Biochemist: The antibody Fv here covers a continuous patch on PqqD, the pyrroloquinoline quinone biosynthesis peptide chaperone from Actinomycetes: an exposed strand, the loop that follows it, and one face of an arginine-rich helix. Every effect on binding discussed here, like every structure, comes from computation and not from an experiment. Residues are numbered straight along each chain, with H: for heavy and L: for light.
Target sequence: MDSTDRPRLARHVRMTFCRTRQRHILQRPETVVVLNGSGADILALCDGRHTVAEIVAELGARYGTVPGDEVRRFLTRLVARRCVELTHG
Starting binder: VH: EVKLEESGGGLVQAGGSMKLSCVASGFTFSNYYMNWVRQSPEKGLEWVAEIQIKKDNYATHYAESVKGRFSISRDDSRSTVYLQMNNLRAEDTGIYYCTRNEQYIGEPFEYWGQGTSVTVSS VL: DIVLTQSPASLAVSPGQRATISCRPSESSESISISEVNWFQQKPGQPPKLLIYAASNLESGVPARFTGSGSGTDFSLNIHPMEEDDIAMYFCQQNDITSYTFGGGTKLEIK

The two are predicted to dock like this:
Amino acid sequence: MDSTDRPRLARHVRMTFCRTRQRHILQRPETVVVLNGSGADILALCDGRHTVAEIVAELGARYGTVPGDEVRRFLTRLVARRCVELTHG
Amino acid sequence: EVKLEESGGGLVQAGGSMKLSCVASGFTFSNYYMNWVRQSPEKGLEWVAEIQIKKDNYATHYAESVKGRFSISRDDSRSTVYLQMNNLRAEDTGIYYCTRNEQYIGEPFEYWGQGTSVTVSS
Amino acid sequence: DIVLTQSPASLAVSPGQRATISCRPSESSESISISEVNWFQQKPGQPPKLLIYAASNLESGVPARFTGSGSGTDFSLNIHPMEEDDIAMYFCQQNDITSYTFGGGTKLEIK
Repeated sequence: MDSTDRPRLARHVRMTFCRTRQRHILQRPETVVVLNGSGADILALCDGRHTVAEIVAELGARYGTVPGDEVRRFLTRLVARRCVELTHG
Repeated sequence: EVKLEESGGGLVQAGGSMKLSCVASGFTFSNYYMNWVRQSPEKGLEWVAEIQIKKDNYATHYAESVKGRFSISRDDSRSTVYLQMNNLRAEDTGIYYCTRNEQYIGEPFEYWGQGTSVTVSS
Repeated sequence: DIVLTQSPASLAVSPGQRATISCRPSESSESISISEVNWFQQKPGQPPKLLIYAASNLESGVPARFTGSGSGTDFSLNIHPMEEDDIAMYFCQQNDITSYTFGGGTKLEIK
């Protein structure tokens, strides 16, 4: 995953809060992915307009030091699960 | 390097209590959800309990088989997760592992400790 | 709650041959369906080690002879070619909305 990629949630994926688990989930028609910690905050910035570098910088401004390699790893895993798509011009 | 070390296991009488500890190193402990998973020859691997982080008010969840008897807690300043086990039963016998989830995805259990053995005698 | 049914309980495979392990999740009573399964290997005296996540994705450092496949209620782990280093217990695992569930395990041996 390149720092200039622009991630967004895939078309049929919705992020909702699950009261039973007390954390956010990503819903696809046939699967669910449970999010931990600040995973939902990362995905809230995944609008297809922010680059990965900009997302890391924004999270750093909000929370202090954020490991960019962990954010890229997270997004890469979600691309593999078809929950996130990359857009780039 | 991620490292998880469980301790506190041993032999205990049925109805008794025991507290397990798991000391973590090699990562920012306070950012990760932590779990206990146990293993016995009869039941295999069985998830026991989960504790979330400060952002989530340290929310906890338990397997039905241990609800009301076990309590998971954490001390972020010591990078340690605990499992308080009360009213122990023979079926609680097994190896207890602490595990760390992914930082942002609640699956899979990526790192495991070596485990601590718990034997509940009648 | 989900039950993960693994089969077979025990399997002996000759070196160089193919080992196939099945995992069948039960239907959940919840409206949201269950995530794809994960696969773990456990050698004697060691903790479980993640091999495959989300049905078919190989964990870093895991040999390519391990492959995962399947969807819905029918998942499998394939090992080809079988090597002596692969003698272990194998578990499937799945997240439910309310809990985490493991399969009963499959013991894999050299024939």
What holds the starting complex together?

Structural biologist: In the model, mostly the heavy chain's third loop. It runs beside the target's V34 and N36 and sets acidic side chains against the target's R73, R77 and R81. The light chain covers the far end of the helix. This start is the first reference.

Biochemist: Trial 1 is H:E102I+H:Y104V. E102 forms salt bridges with the target's R73 and R77. Y104 pairs backbone to backbone with N36 and lies against S38, G39, I42, E70 and F74. What consequence do these changes have for binding?

Structural biologist: Binding is predicted to become much weaker, so the reference stays. The new contacts can't be placed reliably. Probably isoleucine can't replace the acid's charge, and valine fills less space than the tyrosine ring.

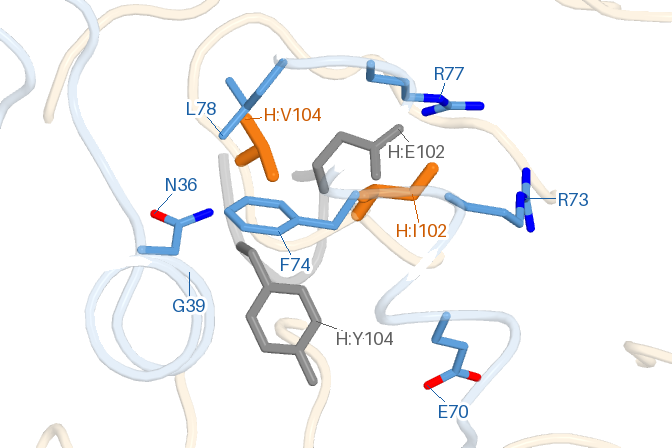
H:E102I and H:Y104V, old side chains gray and new ones orange, near the target's N36, G39, E70, R73, F74, R77 and L78 in blue. Here and below, any dashes link polar atoms that lie close in one sampled model; the discussion ignores those that don't recur across predictions.

Biochemist: Trial 2 is H:Y104G+H:I105S+L:S99T. Y104 is as before, I105 rests on the target's F74 and L78, and L:S99 has no lasting contact. How would binding shift?

Structural biologist: It would likely weaken, by the prediction, and the reference stands. Again the new contacts are uncertain. A likely reason is that glycine and serine offer little bulk to a surface that had a ring and a greasy chain against it.

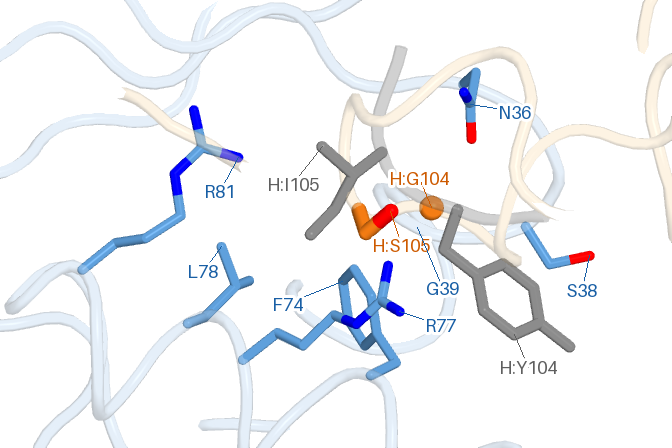
H:Y104G and H:I105S near the target's N36, S38, G39, F74, R77, L78 and R81.

Biochemist: Trial 3 is H:E107W+H:E110W. E107 bridges to the target's R81, and E110 to R73 and R77. In the model, does this pair tighten or loosen the complex?

Structural biologist: It loosens the modelled complex, and the reference is kept. The tryptophans have no dependable placement. They carry no negative charge, which probably matters beside three arginines.

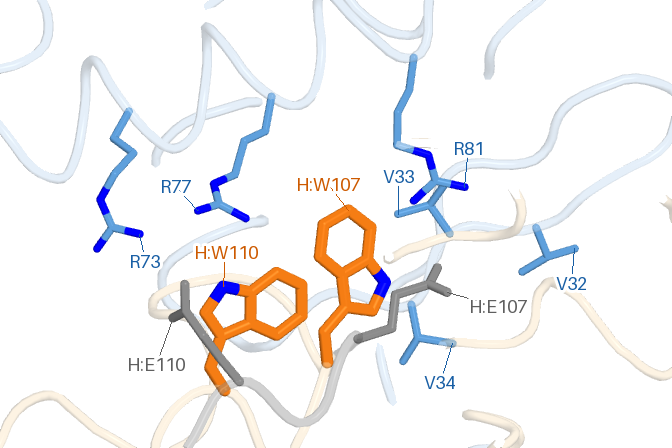
H:E107W and H:E110W near the target's V32, V33, V34, R73, R77 and R81.

Biochemist: Trial 4 is H:Y104F+L:I34Q. Y104 has the contacts already described, while L:I34 only grazes the target's E30 and T31. Should I expect binding to stay intact, or change?

Structural biologist: Change, for the better, and by a large predicted margin. Both changes are carried forward in a new reference. F104 repeats every contact of the tyrosine. Q34 now pairs backbone to backbone with the target's V32, and L:S33 settles against T31. That added pairing may explain the gain, but the two changes weren't separated.

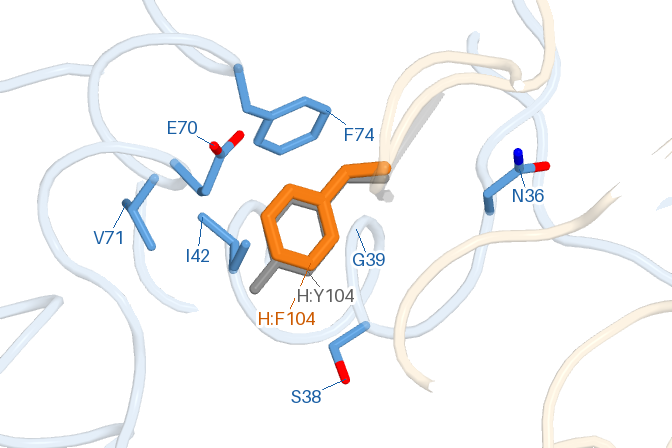
H:Y104F near the target's N36, S38, G39, I42, E70, V71 and F74.

Biochemist: Trial 5 is H:F104Y+L:Y53F. F104 sits among the same residues as before, and L:Y53 rests on the target's R77 and A80. Could this give a tighter hold?

Structural biologist: No, a looser hold is predicted, and F104 and Y53 remain. Yet Y104 recovers all the contacts of F104, F53 also reaches R81, and H:Y32 gains a hydrogen bond to E70. The contacts don't explain the loss.

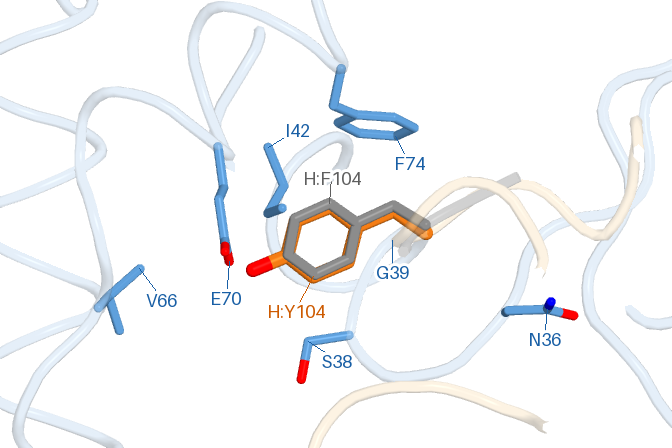
H:F104Y near the target's N36, S38, G39, I42, V66, E70 and F74.

Biochemist: Trial 6 is H:N101D+H:F104Y. N101 makes only slight contact with the target's N36, and F104 is unchanged from the last trial. Would the pair help or hurt?

Structural biologist: Hurt, and badly, according to the prediction, so the reference holds. On paper D101 gains a hydrogen bond to N36, Y104 keeps its contacts, and H:E50 bridges to R21. Only L:S33's contact with T31 goes. That seems too little to account for so large a drop.

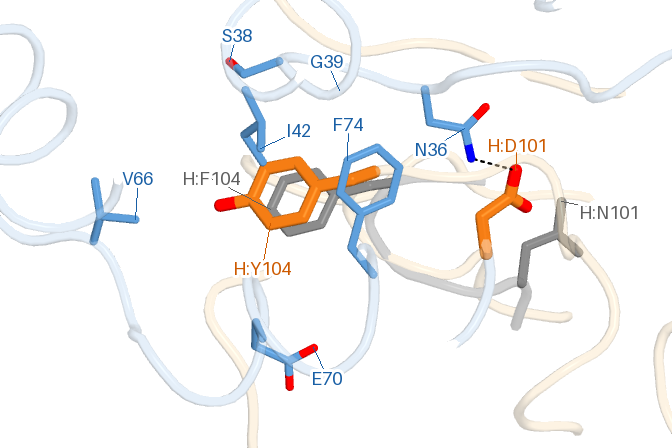
H:F104Y and H:N101D near the target's N36, S38, G39, I42, V66, E70 and F74.

Biochemist: Trial 7 is H:E102D+H:Q103E+H:I105A. E102 bridges to the target's R73 and R77, Q103 lies on E70, and I105 covers F74 and L78. What consequence for binding?

Structural biologist: Binding is expected to become much weaker, and the reference stays. D102 keeps only the bridge to R77, E103 brings a second negative charge near E70, and A105 touches L35 and N36 instead of the helix. Shorter side chains probably reach less of the helix, though the three changes can't be told apart.

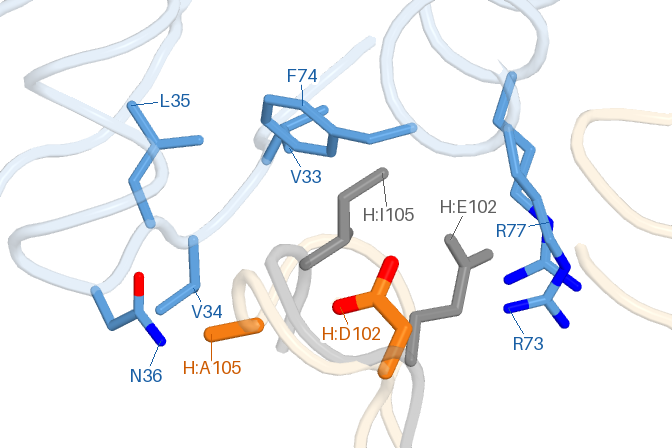
H:I105A and H:E102D near the target's V33, V34, L35, N36, R73, F74 and R77.

Biochemist: Trial 8 is H:Y33L+L:I32Y+L:S35Y. H:Y33 lies on the target's R23 and N36 and hydrogen-bonds to the backbone of G37. L:I32 covers I25 and V32, and L:S35 has a faint contact with V32. How would binding shift?

Structural biologist: It would probably weaken a great deal, so none of the three is kept. L33 still covers R23 and N36 but loses the hydrogen bond, which a leucine side chain can't make. L:Y32 keeps only a trace of V32, while L:Y35 moves onto E30 and T31.

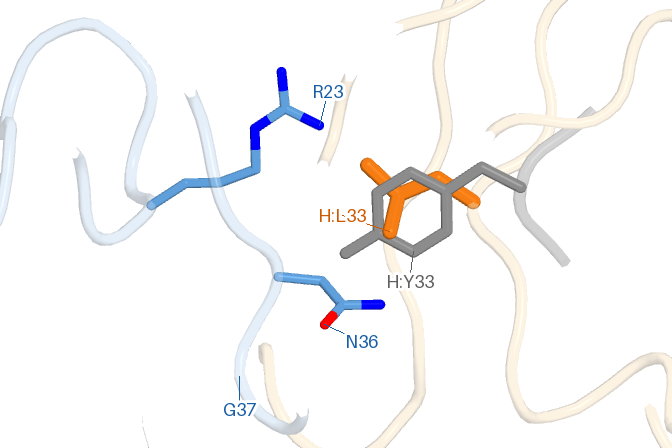
H:Y33L near the target's R23, N36 and G37.

Biochemist: Trial 9 is H:G106T+H:E110I. G106 pairs through its backbone with the target's V34, and E110 bridges to R73 and R77. Does the model tighten or loosen?

Structural biologist: It tightens, by a clear predicted step, and both changes join the reference. T106 keeps the backbone pairing and adds hydrogen bonds to R23, N36 and the backbone of V34. I110 gives up its bridges for light contact with the same arginines. Threonine's small polar side chain probably helps more than the lost charge hurts, but no trial isolates it.

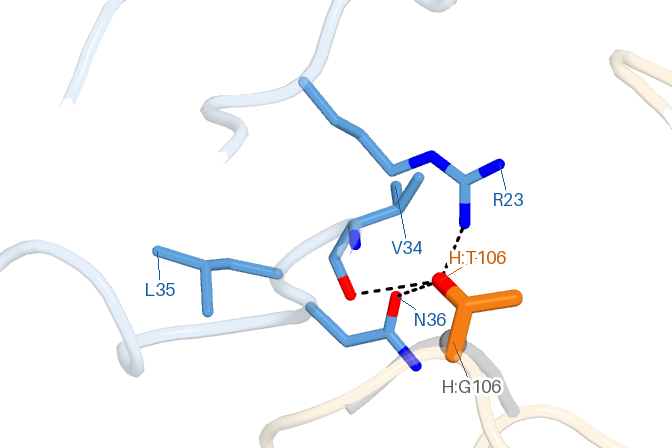
H:G106T near the target's R23, V34, L35 and N36.

Biochemist: Trial 10 is H:Q103M+L:Y53F. Q103 has loose contact with the target's N36, G37, P67 and E70, and L:Y53 rests on R77 and A80. Should binding stay intact?

Structural biologist: Yes, it is predicted to stay about the same, and the reference is left as it was. M103 settles on P67 and E70, and F53 keeps both of its neighbors. Neither original side chain seems to have had a critical polar role.

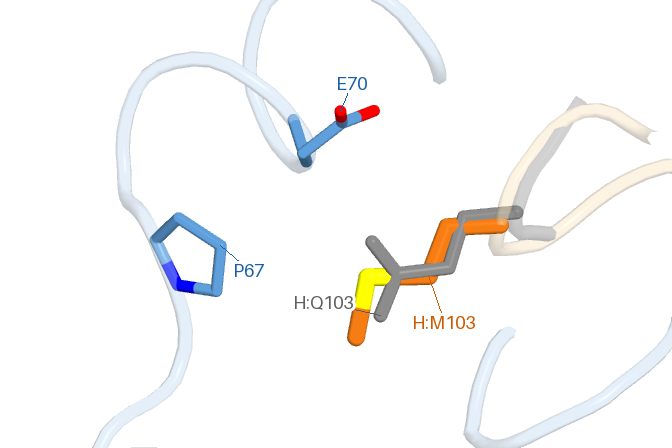
H:Q103M near the target's P67 and E70.

Biochemist: Trial 11 is H:Y33F+H:F104R. Y33 now lies on the target's N36 alone, and F104 has added V71 to its usual surroundings. Could this tighten the hold?

Structural biologist: No, a far looser hold is predicted, and the reference survives. Neither new side chain is placed with confidence. A long charged arginine is probably a poor stand-in for a ring that rests partly on the target's I42, V71 and F74.

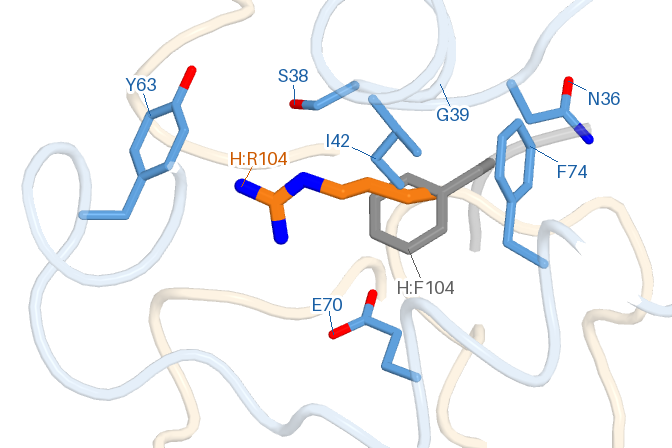
H:F104R near the target's N36, S38, G39, I42, Y63, E70 and F74.

Biochemist: Trial 12 is H:Y32H+H:T106Q+H:I110D. Y32 hydrogen-bonds to the target's E70, T106 has the contacts it gained in trial 9, and I110 only skims R73 and R77. Help or hurt?

Structural biologist: Hurt, by the prediction, and the reference stays. H32 loses the target, and Q106 keeps its pairing with V34 but not the hydrogen bonds to R23 and N36. D110 does bridge to R73. That one bridge probably doesn't repay the lost polar contacts.

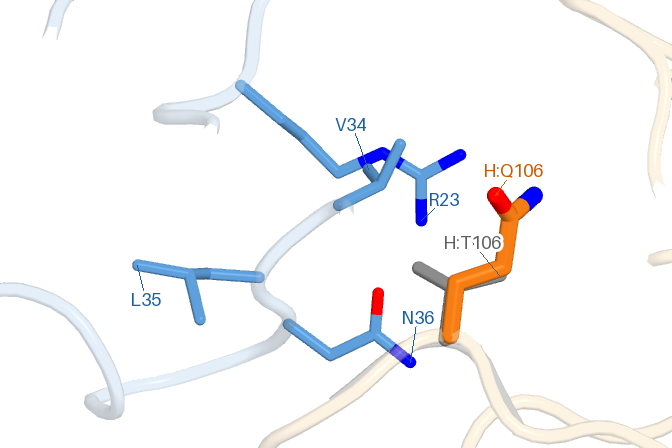
H:T106Q near the target's R23, V34, L35 and N36.

Biochemist: Trial 13 is H:E107D+L:I32L. E107 bridges to the target's R77 and R81 and lies along R81, while L:I32 just meets R21. What consequence for binding?

Structural biologist: Binding is predicted to become much weaker, so the reference is retained. D107 keeps both bridges but no longer lies along R81, perhaps because it is shorter. L32 shifts its slight contact to V32. Those differences look small for such a large effect.

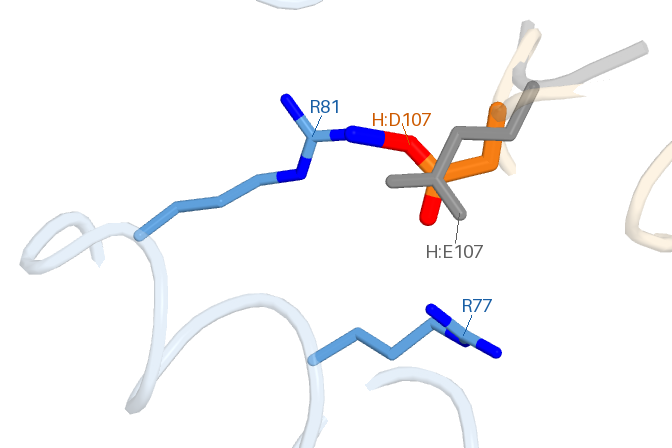
H:E107D near the target's R77 and R81.

Biochemist: Trial 14 is L:I32Y+L:E36Y. I32 is as in the last trial, and E36 bridges to the target's R28 and covers T31. How would binding shift?

Structural biologist: It would likely weaken heavily, and E36 and I32 remain. Y36 has only passing contact with R28, R81 and R82, and Y32 does no more at R21 than isoleucine did. Tyrosine has no negative charge to offer R28, a plausible part of the loss. H:E107 also loses its bridge to R77.

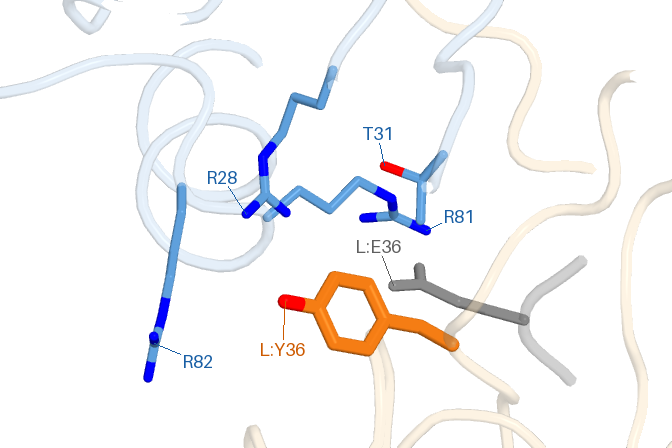
L:E36Y near the target's R28, T31, R81 and R82.

Biochemist: Trial 15 is H:E102Q+L:E36L. E102 bridges to the target's R73 and R77, although E70 is also close, and L:E36 is as before. Tighter or looser in the model?

Structural biologist: Much looser, and the reference is unchanged. Q102 has only weak contact with its old neighbors, and L36 only brushes T31. Both changes remove a negative charge that faced arginine, the likeliest cause.

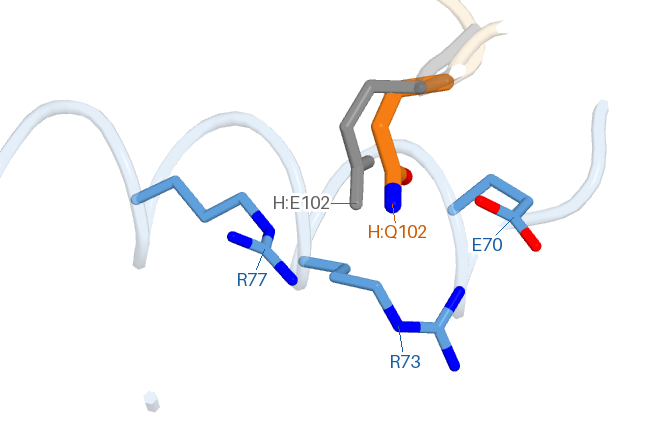
H:E102Q near the target's E70, R73 and R77.

Biochemist: Trial 16 is H:T106I+H:E107D+L:Q34I. T106 and E107 have the contacts already given, and L:Q34 now lies lightly against the target's V32 and V34. Intact, or changed?

Structural biologist: Changed, for the worse, and by a large predicted margin, so the reference stays. I106 covers R23, V34 and N36 but loses every hydrogen bond, D107 bridges only to R81, and I34 just reaches V32. Isoleucine's lack of a polar group probably contributes.

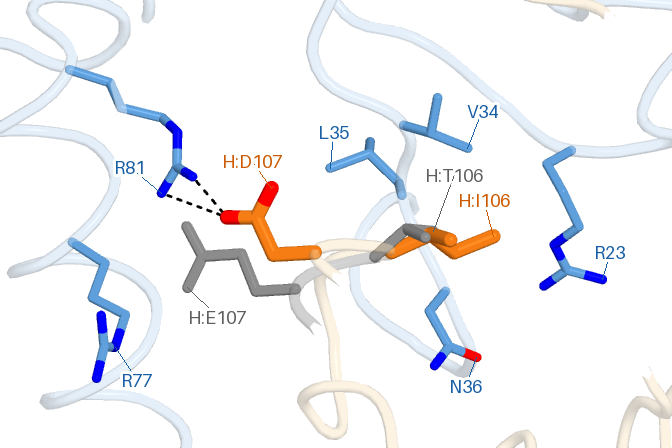
H:T106I and H:E107D near the target's R23, V34, L35, N36, R77 and R81.

Biochemist: Trial 17 is H:Y33E+H:E102D+L:Q34I. Y33 lies on the target's N36, E102 bridges to R73 and R77, and Q34 is as in trial 16. Could the hold tighten?

Structural biologist: No, it is predicted to be far looser, and the reference stands. E33 gains a bridge to R23, but D102 keeps only R73, I34 loses the target, and H:T106 loses its backbone pairing with V34. One new bridge probably can't offset that wider loss.

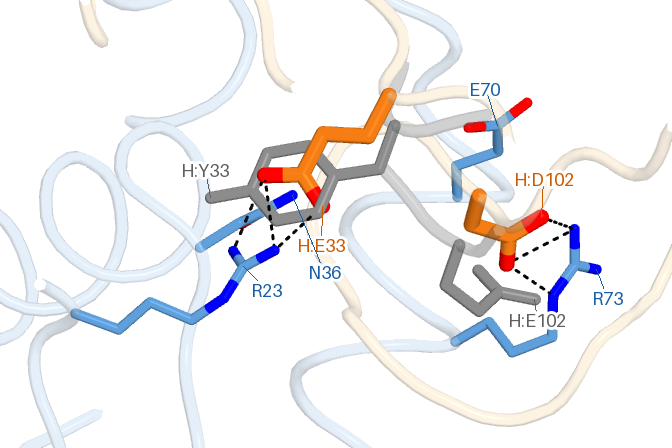
H:E102D and H:Y33E, with the old binder laid onto the new pose, near the target's R23, N36, E70 and R73.

Biochemist: Trial 18 is H:Q52R+H:N101D+H:F104Y. Q52 has marginal contact with the target's R23, N101 has little with N36, and F104 fills its usual place. The last two changes met in trial 6, on an earlier reference. Help or hurt?

Structural biologist: Help, by a clear predicted step, and all three enter the reference. R52 hydrogen-bonds to the backbone of R21 and lies on R23 despite the like charge. D101 hydrogen-bonds to N36, and Y104 keeps all of F104's contacts. R52's new contacts may make the difference from trial 6, but the background had changed too.

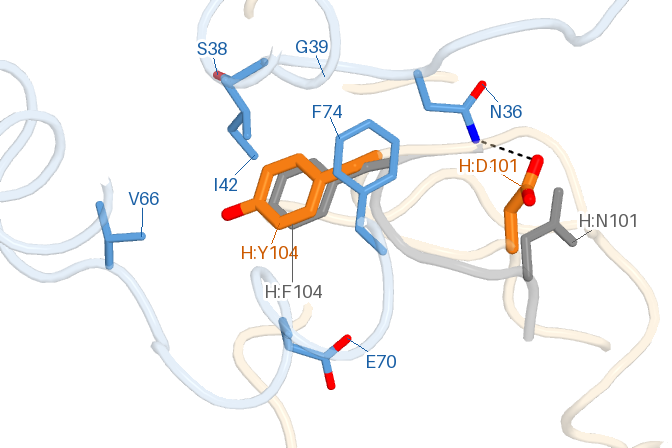
H:F104Y and H:N101D near the target's N36, S38, G39, I42, V66, E70 and F74.

Biochemist: So which design ends up ahead overall?

Structural biologist: The one from trial 18, predicted to bind far better than the start. It differs by H:Q52R, H:N101D, H:G106T, H:E110I and L:I34Q, with H:104 back to tyrosine.
Final binder: VH: EVKLEESGGGLVQAGGSMKLSCVASGFTFSNYYMNWVRQSPEKGLEWVAEIRIKKDNYATHYAESVKGRFSISRDDSRSTVYLQMNNLRAEDTGIYYCTRDEQYITEPFIYWGQGTSVTVSS VL: DIVLTQSPASLAVSPGQRATISCRPSESSESISQSEVNWFQQKPGQPPKLLIYAASNLESGVPARFTGSGSGTDFSLNIHPMEEDDIAMYFCQQNDITSYTFGGGTKLEIK

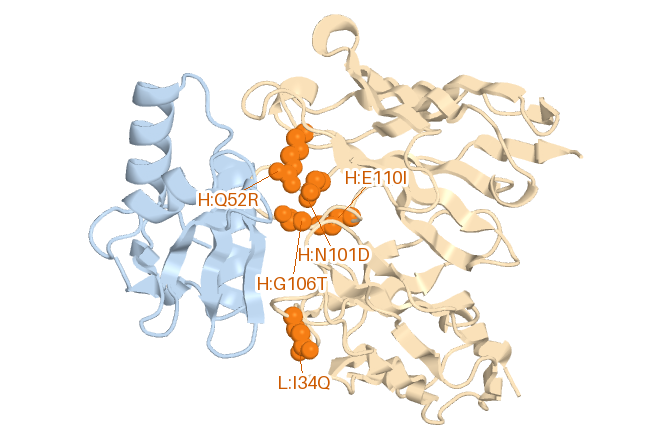
The whole final complex, target pale blue and binder pale orange, with the side chains that differ from the start as orange spheres.

Biochemist: What does this target want from a binder?

Structural biologist: Every trial combined changes, so these are leanings. Beside the target's R73, R77 and R81, the predictions favor glutamate at H:102 and H:107; even aspartate appears only in losing sets. H:110 is less strict, since isoleucine was carried forward there.

Against the 38–42 stretch and F74, they favor an aromatic ring at H:104. Tyrosine and phenylalanine both serve, depending on the background, while valine, glycine and arginine all came with losses. Next to it, H:105 seems to want isoleucine's greasy bulk, not serine or alanine.

Along the strand and loop, they favor threonine at H:106, tyrosine at H:33, and, on a single trial's evidence, arginine at H:52. Aspartate at H:101 has gone both ways. On the light chain, they favor glutamine at L:34, glutamate at L:36 and isoleucine at L:32. H:103 and L:53 look tolerant.

What to avoid is removing acids that face the arginines, shrinking the side chains that cover F74, or trading T106 for a residue that loses its hydrogen bonds. And a longer list of contacts is no guarantee: trial 6 gained several and was still predicted to be far worse.